Our target is an archaeal hydrogenase formation chaperone of the HypC/HybG/HupF family.

Target sequence: MCLAIPGKIVEIEGEKAVVDYGSEKREARLLNPEIKKGDYVVVQNKLILQAVPEKEAMESIKLWREALANED

Starting nanobody, numbered sequentially along the chain: QVQLQESGGGLVQAGGSLRLSCAASGRTSSLNAMGWFRQAPGKEREFVAAVDLILLSTYYADSVKGRFTISRDNAKNTVFLQMNSLKPEDTAVYYCAGEDGGNVLDSPSYAHYWGKGTQVTVSS

Predicted starting complex, target first:
């Protein structure tokens, strides 16, 4: 599942953002000025593609956590 | 409609440790983050630490990294701030804060709920 768990932008500096996935934080490029700190986003190849509505992001995160718990 | 109650403040010598607790009650399912801020006399309220209640990740102010740890009770709406290696500069009123709007709780302007505060005094 490559279009994966959305992450939350927790820091922006220029065209770099830090995206928080809970267990880890990763850097990604942010080129869309309408995307802000606190937004949930989808990242591919270290590029922030789009924001995801908060409710949708929360549901995706819950589904992923449930899937990981069942696998373990 | 969320109430926050701090406890655990007090007087401690430099180098010592103290643990703060914050219990949330009311409509706690609406909270997206909880955290701690502090205010020393003559200064503005500043961010200390927060936990994201959806992602379960933590954030810290640079001044407290490595010394303070935020955690939460998995079954309860309670967060803790473990403060180690305390310095006189850590003296302040510590406030519990909650956020229910989906932002990052790293500034007082993003907090929607505040506790009444608990005094922490670190003597040299």

Every structure and binding effect here is a computed prediction, and none has been measured.

Let's flag N32K with I54P first: this mutant is probably indistinguishable in binding from its parent, the starting design. In the binder's CDR1, N32 hydrogen-bonds to target E54, and lysine turns that into a salt bridge. In CDR2, I54 rests against target M58 and I61, whereas proline finds no lasting contact. A gain and a loss may be cancelling, and we keep the parent.

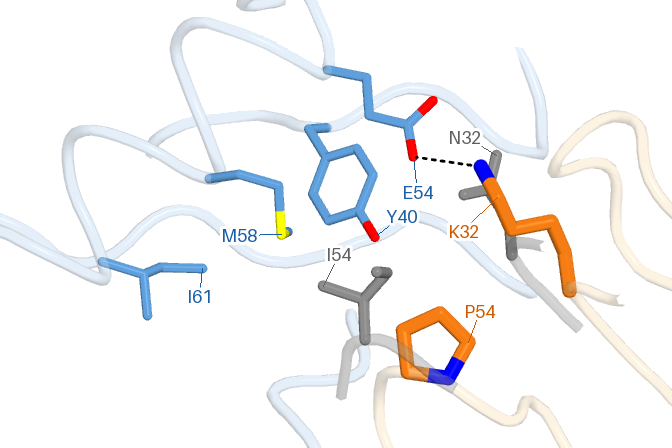
I54P and N32K near target Y40, E54, M58 and I61, with old side chains in gray, new ones in orange and target residues in blue. Throughout, dashed lines are the polar contacts of just the one model drawn; the text follows the consensus of the predictions, so the two can differ.

So here's the deal with L55M plus V104Y: the mutant is predicted to bind worse. Binder L55, in CDR2, nestles among target K8, D20, Y21 and I61, while V104, in CDR3, lies against target V10 and K37. The mutant cannot be placed reliably on the target. Tyrosine may be too bulky for the valine's spot, but this pair cannot tell us which replacement is responsible.

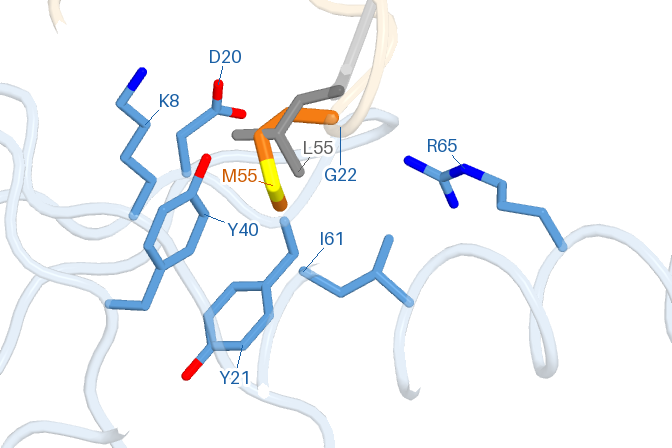
L55M among target K8, D20, Y21, Y40 and I61.

The predicted affinity with D106R trails that of the parent. D106, in the binder's CDR3, forms a salt bridge with K37 on a target loop. Arginine puts a positive charge opposite that lysine, and repulsion would explain why no dependable binding mode emerges.

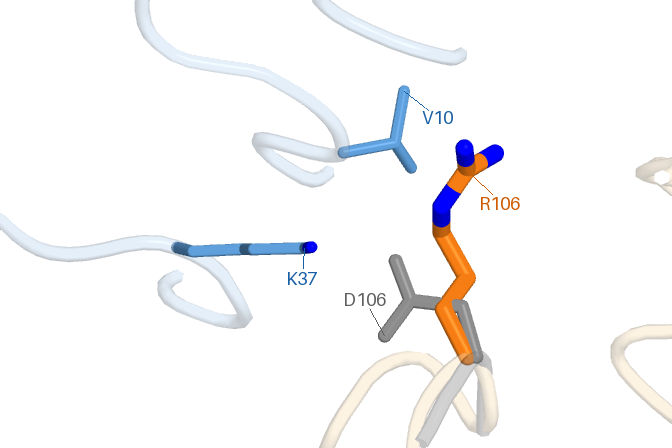
D106R, laid onto the parent's pose, near target V10 and K37.

Now G101N and V104P on the binder: predicted binding goes down. Both are in CDR3, where G101 has no persistent contact and V104 covers target V10 and K37. The mutant's position on the target is uncertain. Losing a flexible glycine and adding a rigid proline could each reshape the loop.

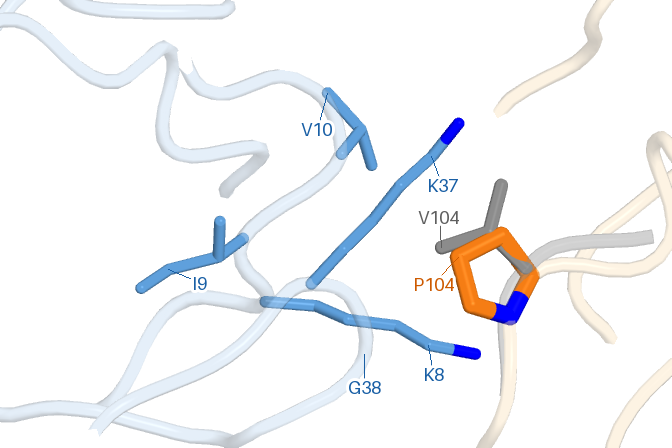
V104P near target K8, V10 and K37.

Swapped into the parent, L55M, T58S and N103T boost predicted binding. The binder's M55 keeps the leucine's contacts with target K8, D20, Y21 and I61, and its longer, flexible side chain also reaches Y40. Binder position 58 only grazes target K25 either way, and position 103 keeps its backbone hydrogen bond to target K8. There is a possible cost, since binder D52 now sits near the like-charged target D20.

The extra reach of methionine is an appealing explanation, though the three replacements share the credit. This result also shifts suspicion toward V104Y in the earlier pair. We adopt this mutant as the parent.

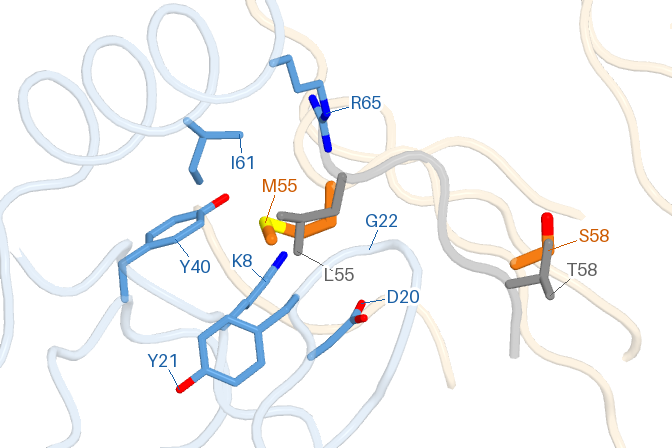
L55M and T58S, with target K8, D20, Y21, Y40 and I61.

When I54Q is modeled, the complex is strongly destabilized. In this parent, binder I54 leans on M58 of the target helix, and its backbone hydrogen-bonds to target R65. With glutamine, no convincing arrangement is found. A polar amide is probably a poor partner for this largely nonpolar patch.

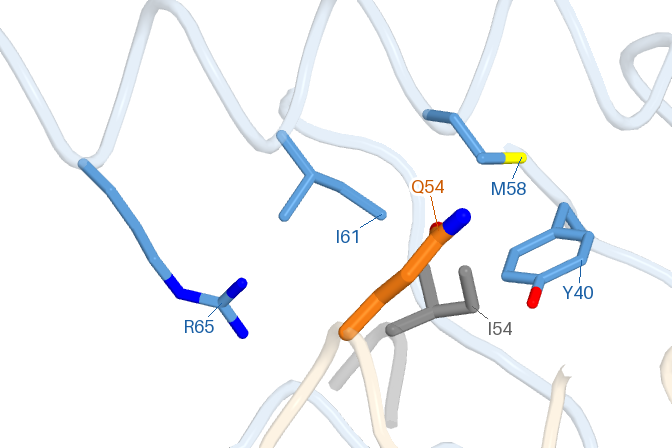
I54Q, laid onto the parent's pose, near target Y40, M58, I61 and R65.

Next we flag S57D with V104Q: probably far looser than the parent. Binder S57, in CDR2, hydrogen-bonds to target D20 and sits against G22. Aspartate would face that acid with another negative charge, while glutamine at binder position 104 would bring a polar group up to target V10. Either could explain why the mutant has no well-defined placement.

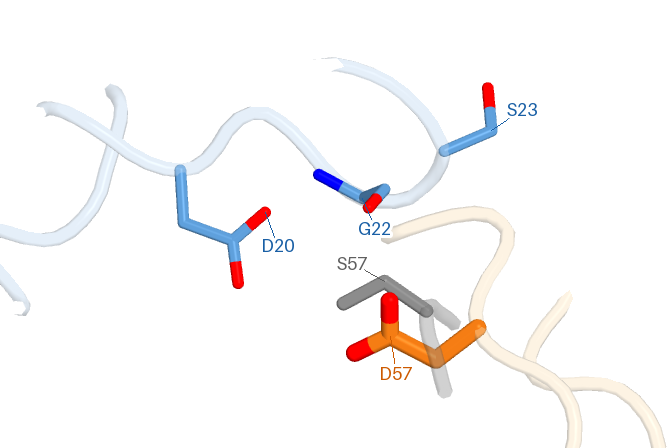
S57D beside target D20, G22 and S23.

Here's the story with S57I: it is expected to bind much worse. This time the binder's serine is replaced alone, and again the complex is unresolved. Isoleucine cannot donate a side-chain hydrogen bond to target D20, and its branched shape may crowd the loop at target G22.

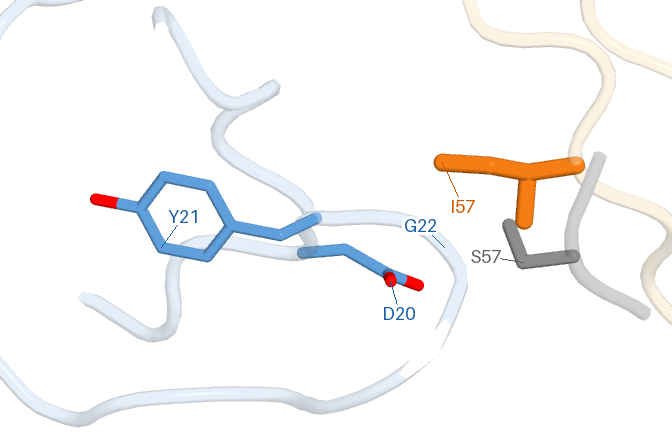
S57I beside target D20, Y21 and G22.

The computed affinity with I54V, M55F and Y110R falls far below the parent's. Valine shortens the binder side chain facing target M58, and phenylalanine puts a rigid ring where M55 fits among target K8, D20, Y21, Y40 and I61. Binder Y110, in CDR3, has no regular contact to lose. The ring may not fit, but with three replacements and no trustworthy geometry, we cannot assign blame.

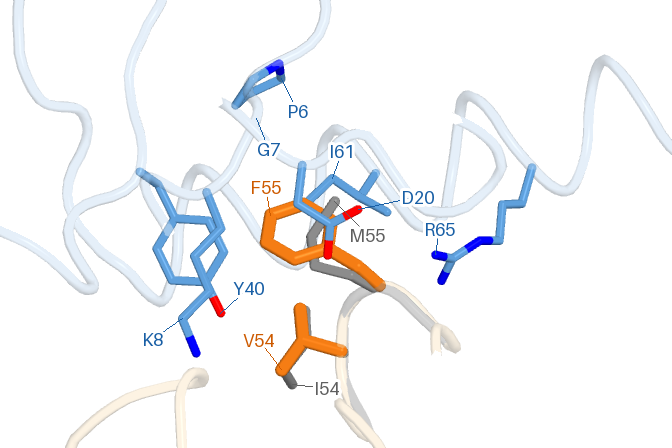
M55F and I54V, laid onto the parent's pose, near target K8, D20, Y40, I61 and R65.

I54V and T103Q on the binder: predicted binding is down against the parent. Here we do have a complex to inspect. Valine still touches target M58 and keeps the backbone bond to R65, and Q103 keeps its backbone bond to target K8. Binder G102 even gains a backbone hydrogen bond to that lysine. These contacts don't explain the decline, although the smaller valine may fill its space less well.

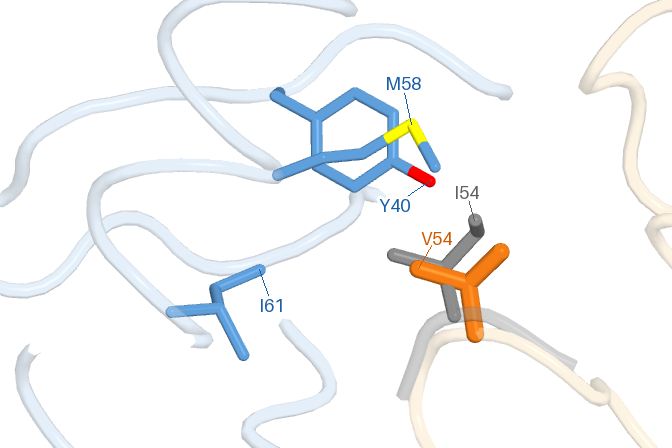
I54V near target Y40, M58 and I61.

Introduced into the parent, L56P severely impairs predicted binding. Binder L56 lies along target R65, in the middle of the CDR2 stretch that meets the target. Proline shortens the side chain, removes the backbone NH and restricts the loop's shape. Any of these might be why the mutant finds no clear seat.

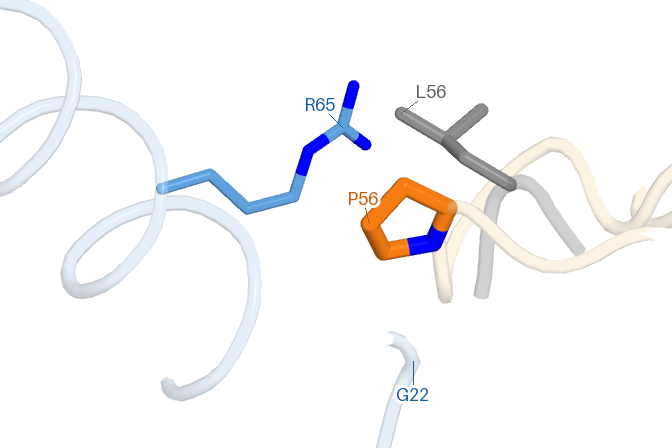
L56P near target G22 and R65.

When we model T103D, the complex is destabilized. The binder's backbone hydrogen bond to target K8 survives, so the contacts offer no direct explanation. Perhaps a carboxylate is costly to shield from water here, or is unwelcome in the neighborhood of target D39.

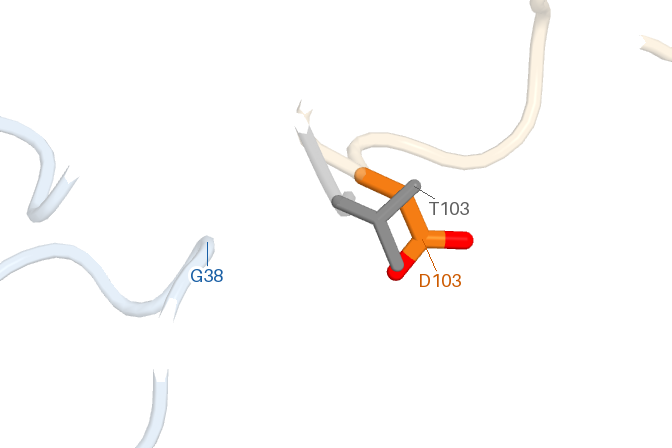
T103D near target G38.

Flagging L56E, T103E and V104I together: probably much looser than the parent. In the parent, these binder positions supply the contact with target R65, the backbone bond to K8, and the contact with V10 and K37. Glutamate at 56 might seem a natural partner for arginine, yet no credible complex forms. The acid at 103 echoes the previous mutant, though none of the three replacements is isolated.

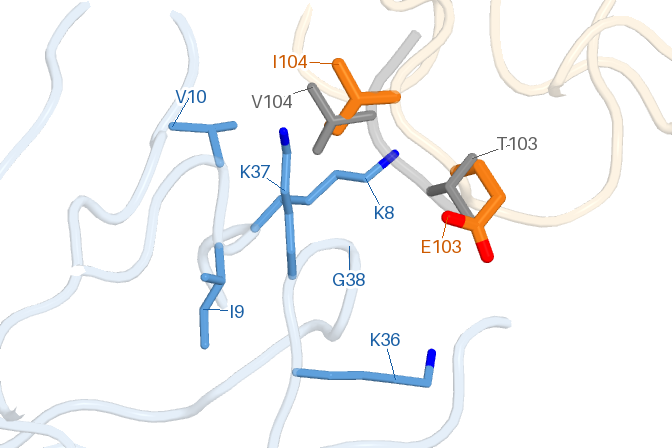
V104I and T103E near target K8, V10, K37 and G38.

So here's the deal with S29D, M55L and T103Y: the mutant is predicted to bind far worse, and its placement is unreliable. Binder S29, in CDR1, makes no sustained contact. M55L restores the starting leucine, which did not reach target Y40 but did allow a defined complex. That suggests the other replacements contribute, perhaps through the bulk of tyrosine at the backbone bond to target K8.

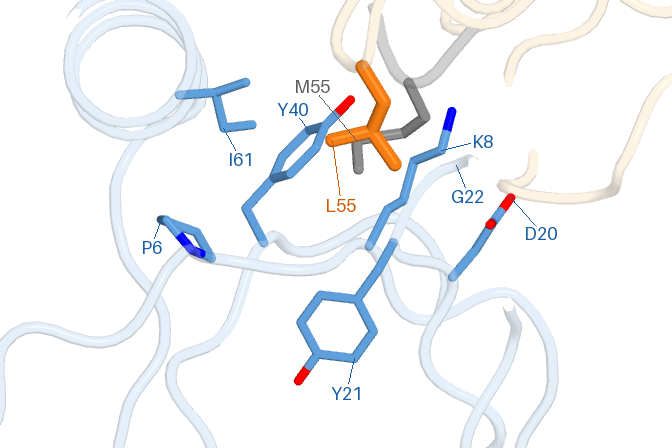
M55L among target K8, D20, Y21, Y40 and I61.

The affinity predicted for S57R lags far behind the parent's. You might expect arginine to pair with target D20, but the model settles on no reliable binding mode. The binder's serine both bonds to D20 and fits against target G22. Taken with aspartate and isoleucine, this suggests that the site needs a small hydrogen-bond donor.

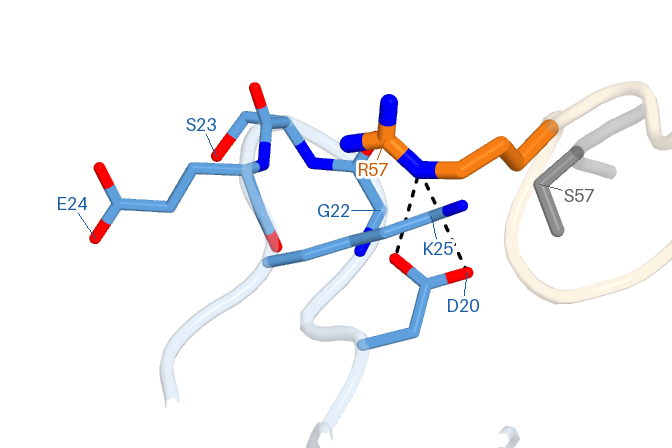
S57R near target D20, G22, E24 and K25.

D106L on the binder: predicted binding drops sharply. Leucine is close to aspartate in size, but it cannot form the salt bridge with target K37, and the complex becomes ill-defined. Since both neutralizing and reversing the charge hurt, the attraction itself seems to matter.

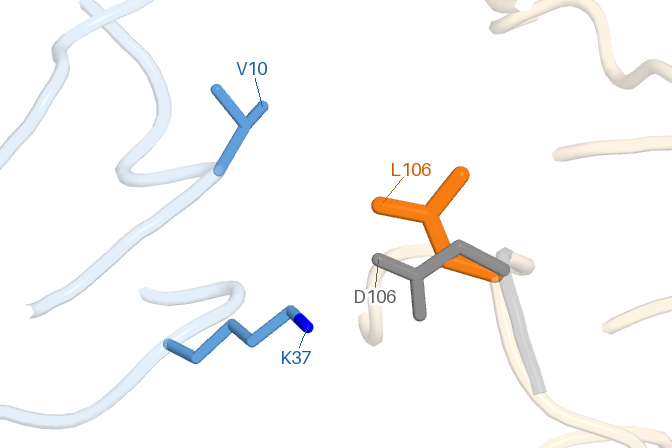
D106L, laid onto the parent's pose, near target V10 and K37.

Swapped into the parent, N32K and G102Q strengthen predicted binding. As before, binder K32 trades a hydrogen bond for a salt bridge with target E54. In CDR3, binder G102 only brushes target K8, G38 and D39. Glutamine fills that space, hydrogen-bonding to the backbone of target G38 and to D39, and resting against G38, Y40 and E54.

An amide suits this exposed strand because it can make polar bonds without adding charge. Both replacements plausibly help, though neither is tested alone, and we carry both forward as the new parent.

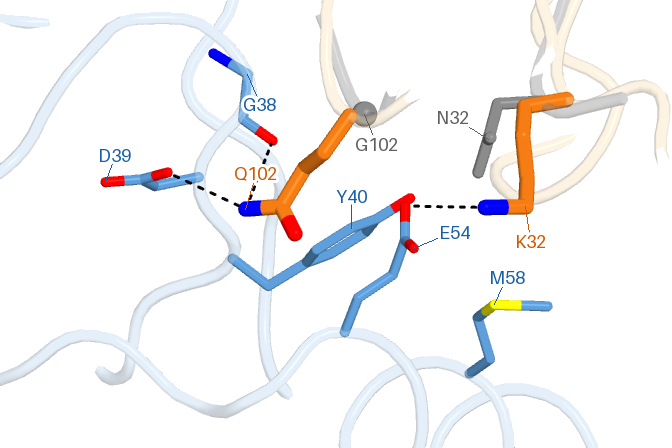
G102Q and N32K with target G38, D39, Y40, E54 and M58.

When I54L is modeled, the complex is stabilized. In this parent, binder I54 touches target Y40 and M58. Leucine keeps M58 and the backbone bond to target R65, but exchanges Y40 for target E54. The two side chains have the same size and nonpolar character, so moving the branch farther from the backbone probably gives a better fit against the helix. We keep it.

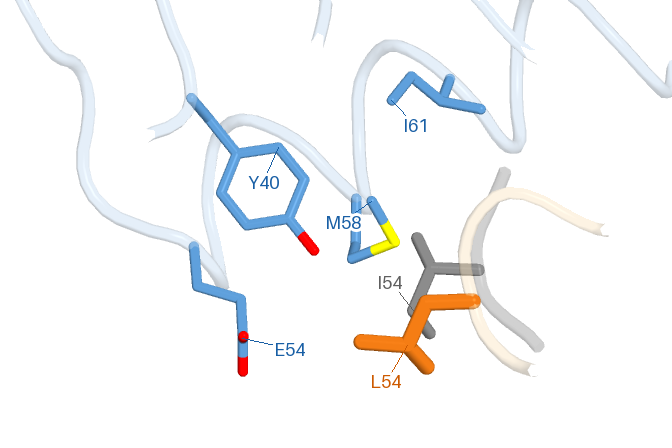
I54L near target Y40, E54, M58 and I61.

That mutant is our best design overall, carrying N32K, I54L, L55M, T58S, G102Q and N103T. It is predicted to bind far better than the starting nanobody, with moderate confidence in the modeled interface.

Final sequence: QVQLQESGGGLVQAGGSLRLSCAASGRTSSLKAMGWFRQAPGKEREFVAAVDLLMLSSYYADSVKGRFTISRDNAKNTVFLQMNSLKPEDTAVYYCAGEDGQTVLDSPSYAHYWGKGTQVTVSS

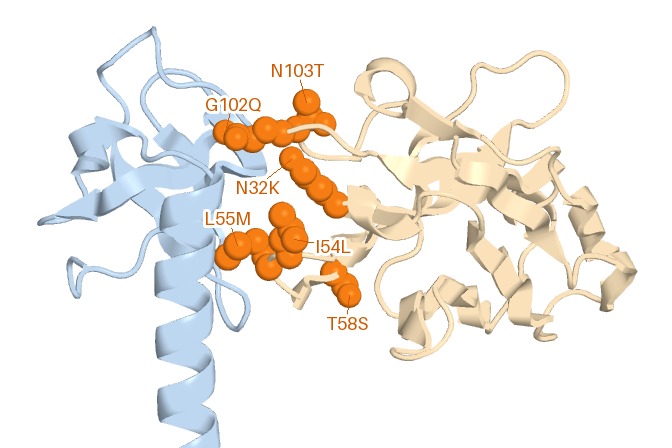
The final complex, with the target in pale blue, the binder in pale orange and side chains that differ from the start as orange spheres.

So what does this target want? In CDR2, the predictions favor nonpolar side chains: leucine at binder position 54 against target M58, flexible methionine at 55 among target K8, D20, Y21, Y40 and I61, and leucine at 56 along target R65. Beside them, they favor a small serine at 57, bonding to target D20.

In CDR3, they favor glutamine at binder position 102 for target G38, D39 and Y40, a small neutral residue at 103 with its backbone bonded to target K8, and compact valine at 104 over target V10 and K37. The preferred design also pairs charges: binder D106 with target K37, binder K32 with target E54, and binder D52, which we never vary, with target K8.

The predictions argue against glutamine at binder position 54, proline at 56, larger side chains at 57, an acid at 103 and loss of the acid at 106. Every mutant that replaces binder V104 also fares worse, although always alongside other replacements, so keeping that valine is the cautious choice.